Reading a minibinder's interface with HypC/HupF

The target is the hydrogenase assembly chaperone HypC/HupF from Desulfurellales, or possibly one domain of it. The modelled binding site takes in its N-terminus, several strands and their neighboring loops, and a helix near its C-terminus.

Target sequence: MCLGIAMKVVEIYDGGLNGVVEAGGVKRHCFFHMIDDLKVGDYVIVHAGCAIEKIEEEEAQENLKLIEQCLLGEEAGGQDKT

The binder is an 81-residue miniprotein that faces this site with its first two helices.

Starting sequence: SMYARAMPKLLRLNGRYISNFAEKVLREKGKSPIKERMLGIILEDFMGVLRERMQSESPEVRRVAREVHERMERYYRALLN

Here is the predicted structure of the unmutated complex.
Amino acid sequence: MCLGIAMKVVEIYDGGLNGVVEAGGVKRHCFFHMIDDLKVGDYVIVHAGCAIEKIEEEEAQENLKLIEQCLLGEEAGGQDKT
Amino acid sequence: SMYARAMPKLLRLNGRYISNFAEKVLREKGKSPIKERMLGIILEDFMGVLRERMQSESPEVRRVAREVHERMERYYRALLN
Repeated sequence: MCLGIAMKVVEIYDGGLNGVVEAGGVKRHCFFHMIDDLKVGDYVIVHAGCAIEKIEEEEAQENLKLIEQCLLGEEAGGQDKT
Repeated sequence: SMYARAMPKLLRLNGRYISNFAEKVLREKGKSPIKERMLGIILEDFMGVLRERMQSESPEVRRVAREVHERMERYYRALLN
């Protein structure tokens, strides 16, 4: 199951079409085909290995906070275990 | 609970990002088979997540999952034709 995750661009290659993104110490390959003018240090929303939107750092932090709250809530409460 | 408050917000946020992406791809429909294929994969994956959340014990999670799913389904149908 895949929810969009905010990740930081840490490497760009192939003329800007491919690169590496990172969140929480985890690096992943990512397609950048849908976004023009990415730079190392930018934040993007990643779905299914594809960056679909460039976002500001503050929004990236909000996205990651919500993901954390959902994960912690699942572990602590046991609700929606499926 | 923390999950019941956070999950609806996360589902709406993801719905917004995917809607923005879908609208861009659909405006250029017919021009990029790769972008259309990626949109299809993303919509199918997200609709799967939403269907699972429709079985949540939280009424708010169920309601938002259904609401967002209806929007994603409209994009998916538009993508297929």

Every structure and outcome here comes from computation, and none from an experiment. Each design makes a replacement in the working design, meaning the best binder so far, and is compared with it. A replacement carries forward only if it ranks higher.

Q: What does N20→S do in the binder's first helix?

A: The ranking stays about the same. Asparagine hydrogen-bonds to target E53, while the shorter serine only grazes it, so that bond appears dispensable.

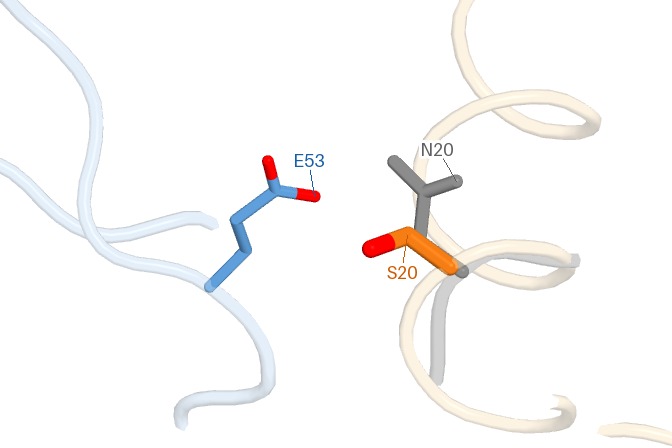
N20→S beside target E53, with the old side chain in gray, the new one in orange and target residues in blue. Each close-up shows one of several predicted models, with close polar atoms joined by dashes; only those that persist from model to model count as bonds in the text.

Q: How does L13→M, also in the first helix, fare?

A: It is predicted to boost binding and joins the working design. Leucine rests against target N63, whereas methionine also reaches E62 and L66. Its longer, flexible chain may fit the target helix better, even though binder A6 loses contact with target Q69, and binder M38 with target M34.

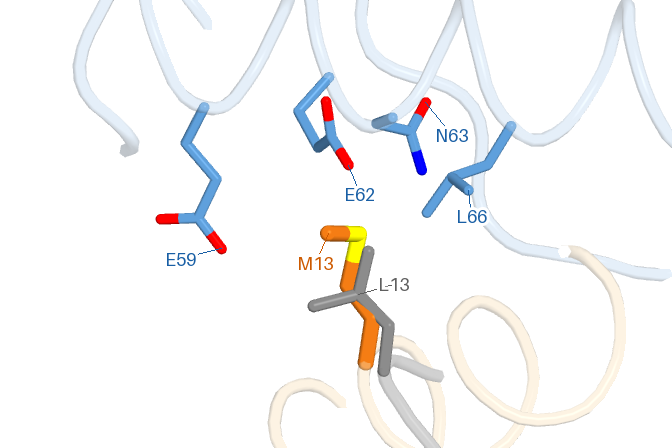
L13→M with target E59, E62, N63 and L66.

Q: What about D45→S in the second helix?

A: It makes little difference. Aspartate lies against target C2, and serine only brushes M1 and C2, suggesting that little depends on this packing.

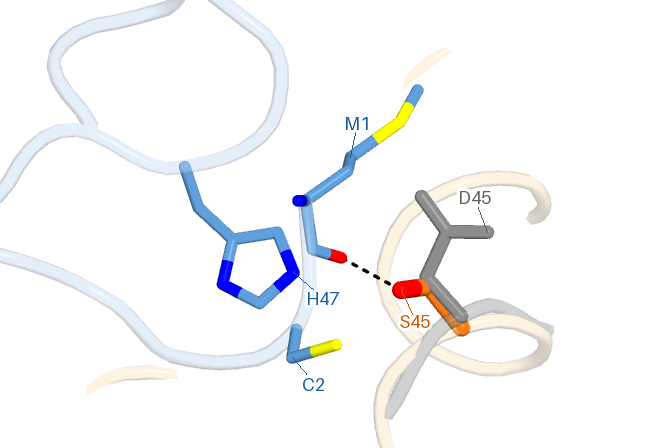
D45→S with target M1, C2 and H47.

Q: What follows from S56→D in a binder loop?

A: The design ranks about level. Serine's faint contact with target D80 gives way to an aspartate with no consistent partner. Elsewhere, binder M38 regains target M34, without evident benefit.

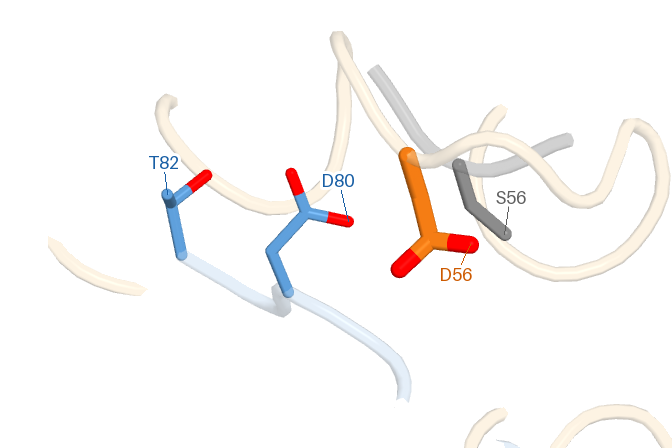
S56→D with target D80 and T82.

Q: How does N14→Y affect the first helix's fit?

A: It ranks far lower. Asparagine sits against target L3 and hydrogen-bonds to the G4 backbone. Tyrosine keeps both interactions, adds packing against target G4 and I45, and bonds to N63 and the I5 backbone. These gains do not explain the drop, though the large ring may be hard to accommodate beside the target's N-terminus.

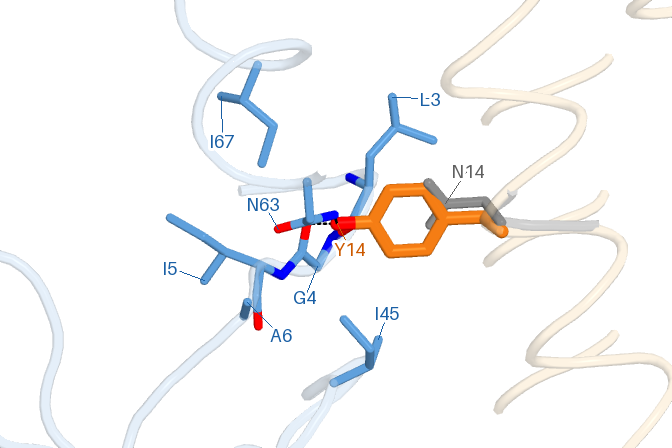
N14→Y among target L3, G4, I5, I45 and N63.

Q: Does R53→V in the second helix matter?

A: The computed effect is neutral. Arginine has no stable target contact and valine scarcely meets target M1, so the position seems peripheral.

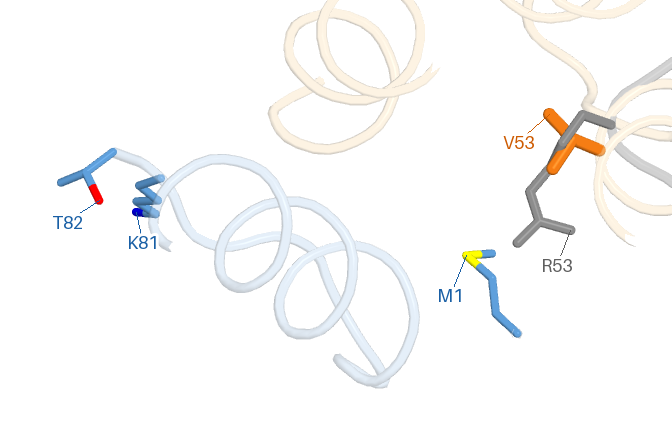
R53→V with target M1, K81 and T82.

Q: What happens with R16→K in the first helix?

A: The ranking holds steady. Both side chains are positively charged and form a salt bridge with target E59, which probably makes them interchangeable here.

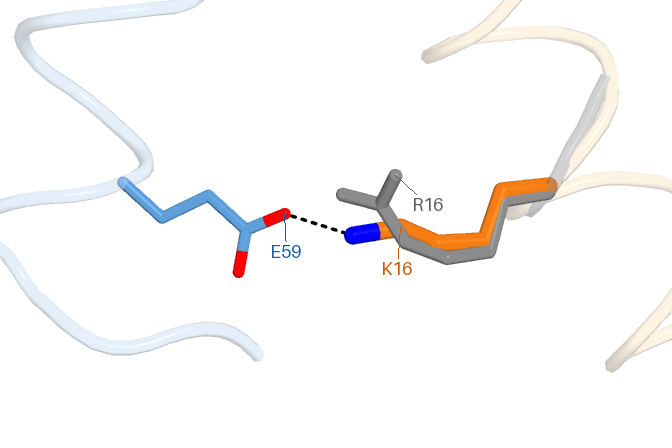
R16→K beside target E59.

Q: Where does I42→W, in the second helix, land?

A: It comes out about even with the working design. Isoleucine contacts target H47, and tryptophan spreads farther across the strands to C50 and I52. Binder N20 also settles against target E53, but the added coverage brings no predicted advantage.

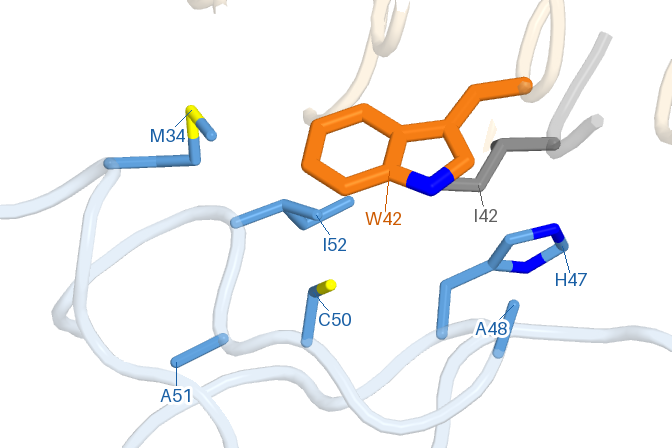
I42→W near target H47, C50 and I52.

Q: Back in the first helix, what does N20→E do?

A: This replacement is expected to hurt. A neutral amide that hydrogen-bonds to target E53 becomes a negative charge next to that same acid. Since serine gives up the bond without penalty, repulsion is the likelier cause.

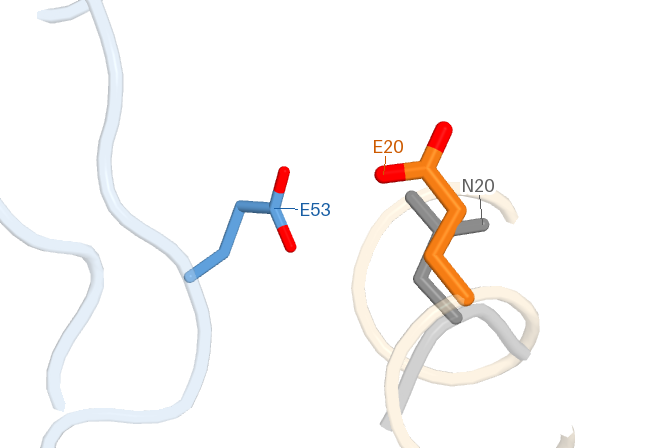
N20→E beside target E53.

Q: How does F46→Q play out in the second helix?

A: Predicted binding is essentially unchanged. Phenylalanine makes a hydrophobic contact with target L3. Glutamine instead lies against target H47 and hydrogen-bonds to it and to the C2 backbone, so polar interactions may make up for the lost packing.

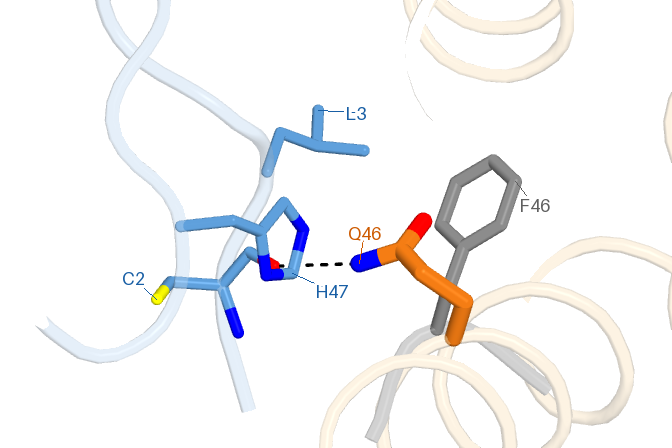
F46→Q with target C2, L3 and H47.

Q: What is the effect of F21→L in the first helix?

A: It ranks higher, and the working design now carries L13→M + F21→L. Leucine meets the same target residues as phenylalanine, M34 and I52. The new contacts are elsewhere: binder M7 with target L3, binder Y17 with target I52, and binder M38 with target M34. A smaller hydrophobic side chain may let both helices settle more snugly.

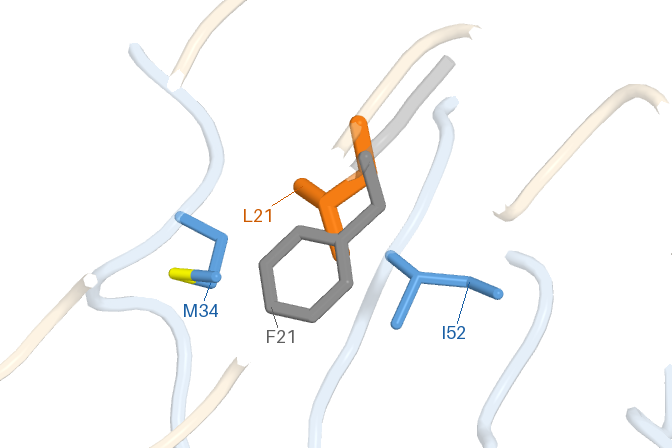
F21→L with target M34 and I52.

Q: What comes of Y3→F, near the start of the first helix?

A: The design ranks much as before. Either ring lies against target C70, G73, E74 and D80, suggesting that tyrosine's hydroxyl is optional. Binder S56 gains a hydrogen bond to target D80 with no clear payoff.

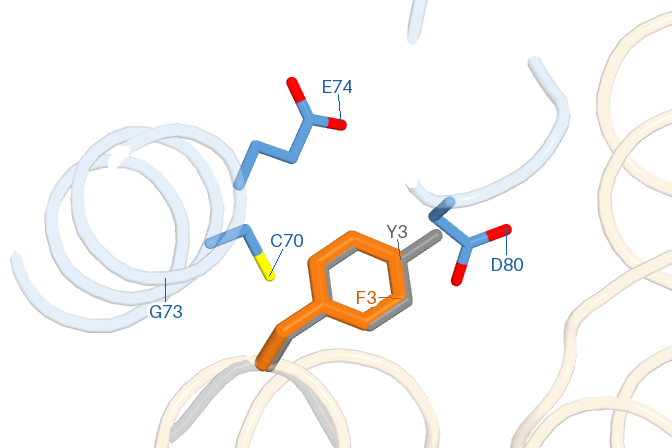
Y3→F among target C70, G73, E74 and D80.

Q: And M2→L, one position earlier?

A: It is expected neither to help nor to hurt. Leucine takes over methionine's contact with target Q69, exchanging one hydrophobic side chain for another.

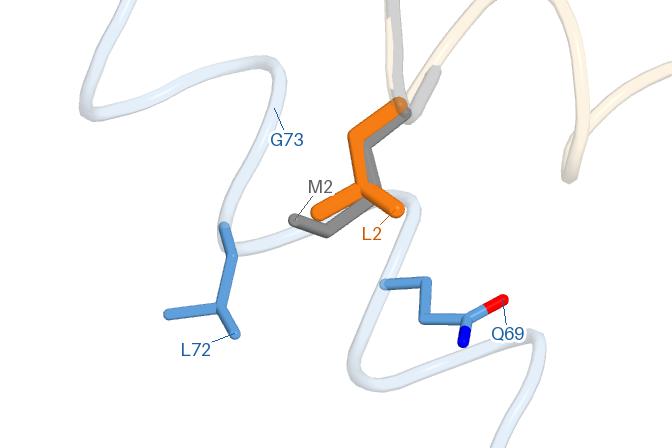
M2→L with target Q69, L72 and G73.

Q: How does M2→E compare?

A: Again the ranking hardly moves. Glutamate also rests against target Q69, so this contact does not seem to require a hydrophobic residue.

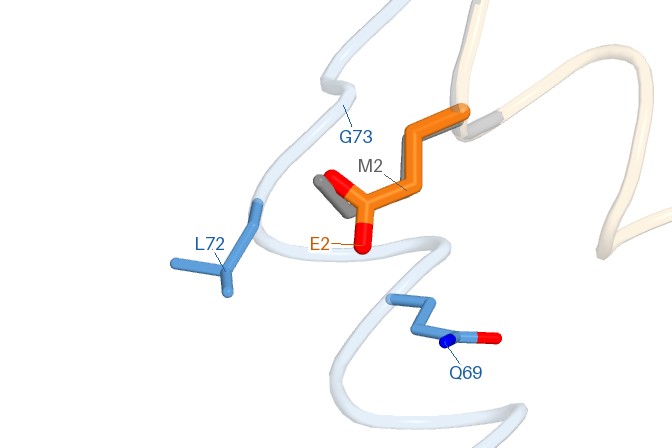
M2→E with target Q69, L72 and G73.

Q: What does E57→P do in the loop after the second helix?

A: It is computed to be neutral. Glutamate leans on target Q79, while proline only skims K81 and T82. This contact with the target's tail probably contributes little.

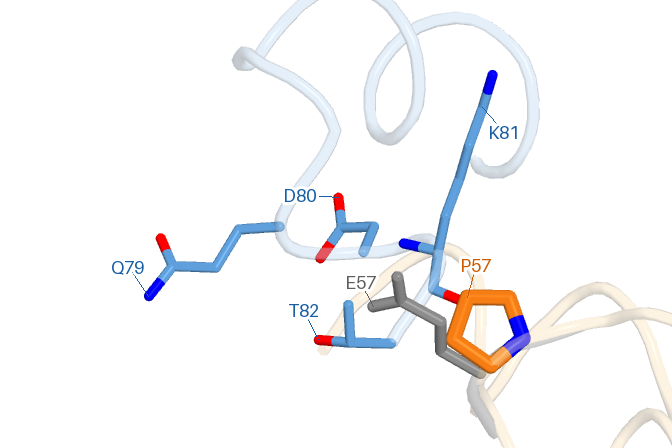
E57→P with target Q79, D80, K81 and T82.

Q: How does I42→Y fare in the second helix?

A: It is computed to be unfavorable. Isoleucine now contacts target H47 and C50, and tyrosine adds A48 and I52. However, binder M7 loses target L3, and binder Y17 loses its packing with target I52 and E53, so the ring may disturb the seating of the first helix. Size alone is an unlikely explanation, because tryptophan is tolerated in the earlier design with F21. The difference could lie in tyrosine's shape and hydroxyl, or in the changed residue at binder position 21.

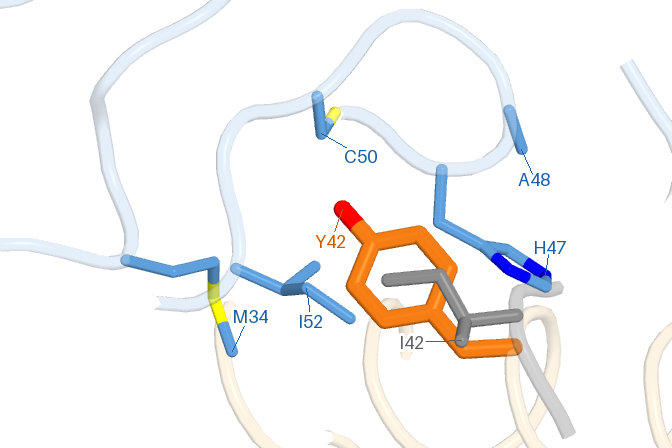
I42→Y near target H47, A48, C50 and I52.

Q: What happens with M38→S, a turn earlier in that helix?

A: It is predicted to diminish binding sharply. Methionine nestles among target F31, H33, M34 and C50. With serine, the binder cannot be placed reliably on the target, so its new contacts are unknown. A short polar side chain presumably cannot fill this largely hydrophobic patch.

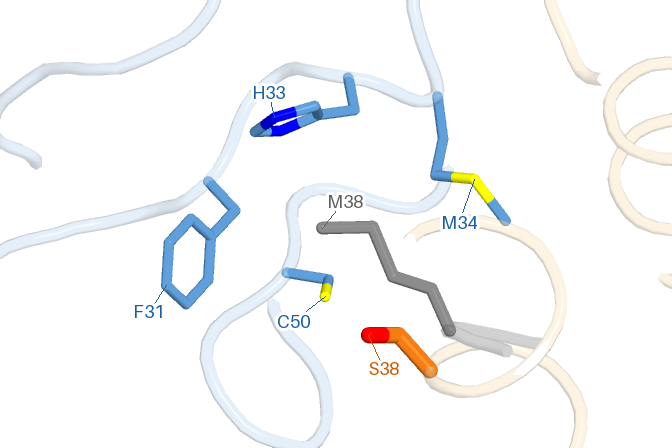
M38→S laid onto the working design's pose, with target F31, H33, M34 and C50.

Q: What is the result of N14→S in the first helix?

A: The design ranks lower. Serine hydrogen-bonds to the backbone of target L3, but gives up asparagine's packing against L3 and its bond to the G4 backbone. Binder F46 also loses target L3, and new contacts from binder I18 to target H47 and binder V25 to target M34 apparently fail to compensate. With both a smaller and a larger residue ranking lower, asparagine's reach and geometry seem well matched to this spot.

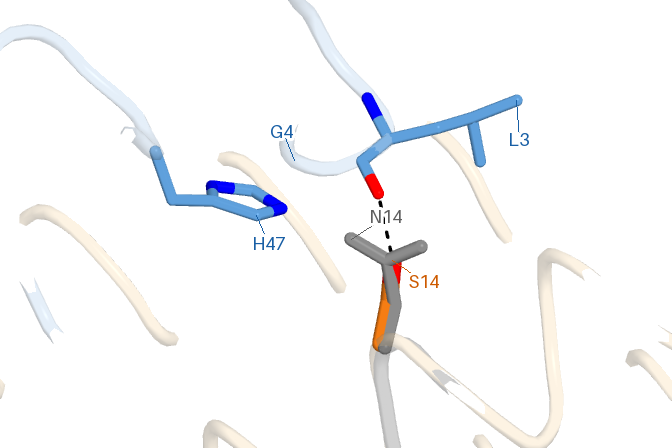
N14→S with target L3, G4 and H47.

The best design overall carries L13→M + F21→L. It ranks far higher than the start, and its interface is predicted with confidence.

Final sequence: SMYARAMPKLLRMNGRYISNLAEKVLREKGKSPIKERMLGIILEDFMGVLRERMQSESPEVRRVAREVHERMERYYRALLN

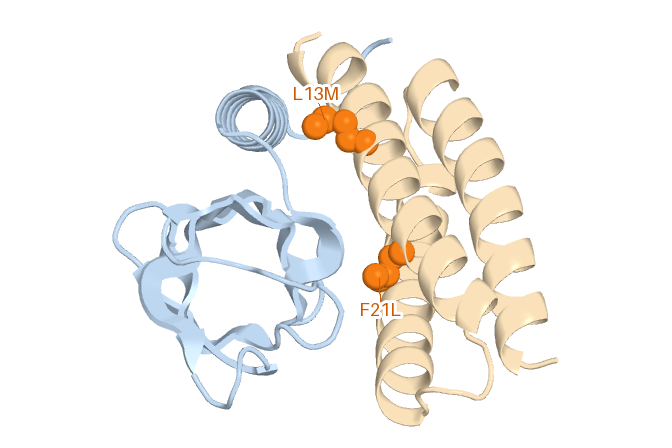
The final complex, with the target in pale blue, the binder in pale orange and the L13→M + F21→L side chains as orange spheres.

So what does this target want from a binder? The predictions favor well-fitted hydrophobic side chains: methionine at binder position 38 against target F31, H33, M34 and C50, leucine over phenylalanine at 21 against target M34 and I52, and methionine over leucine at 13 beside target N63. They also favor asparagine at binder position 14, bonded to the backbone of target G4. At binder position 42, isoleucine is sufficient.

Binder L10, Y17 and V49 also line the modelled interface, though no design tests them. There is some latitude at binder position 3, where either tyrosine or phenylalanine serves, at 16, which takes arginine or lysine, and at 46, which accepts phenylalanine or glutamine. Binder positions 2, 45, 53, 56 and 57 tolerate the replacements tried.

The predictions argue against serine at binder position 38, tyrosine or serine at 14, tyrosine at 42, and a negative charge at 20 facing target E53. Extra contacts alone are a poor guide here, so judge each side chain together with what happens to the rest of the modelled interface.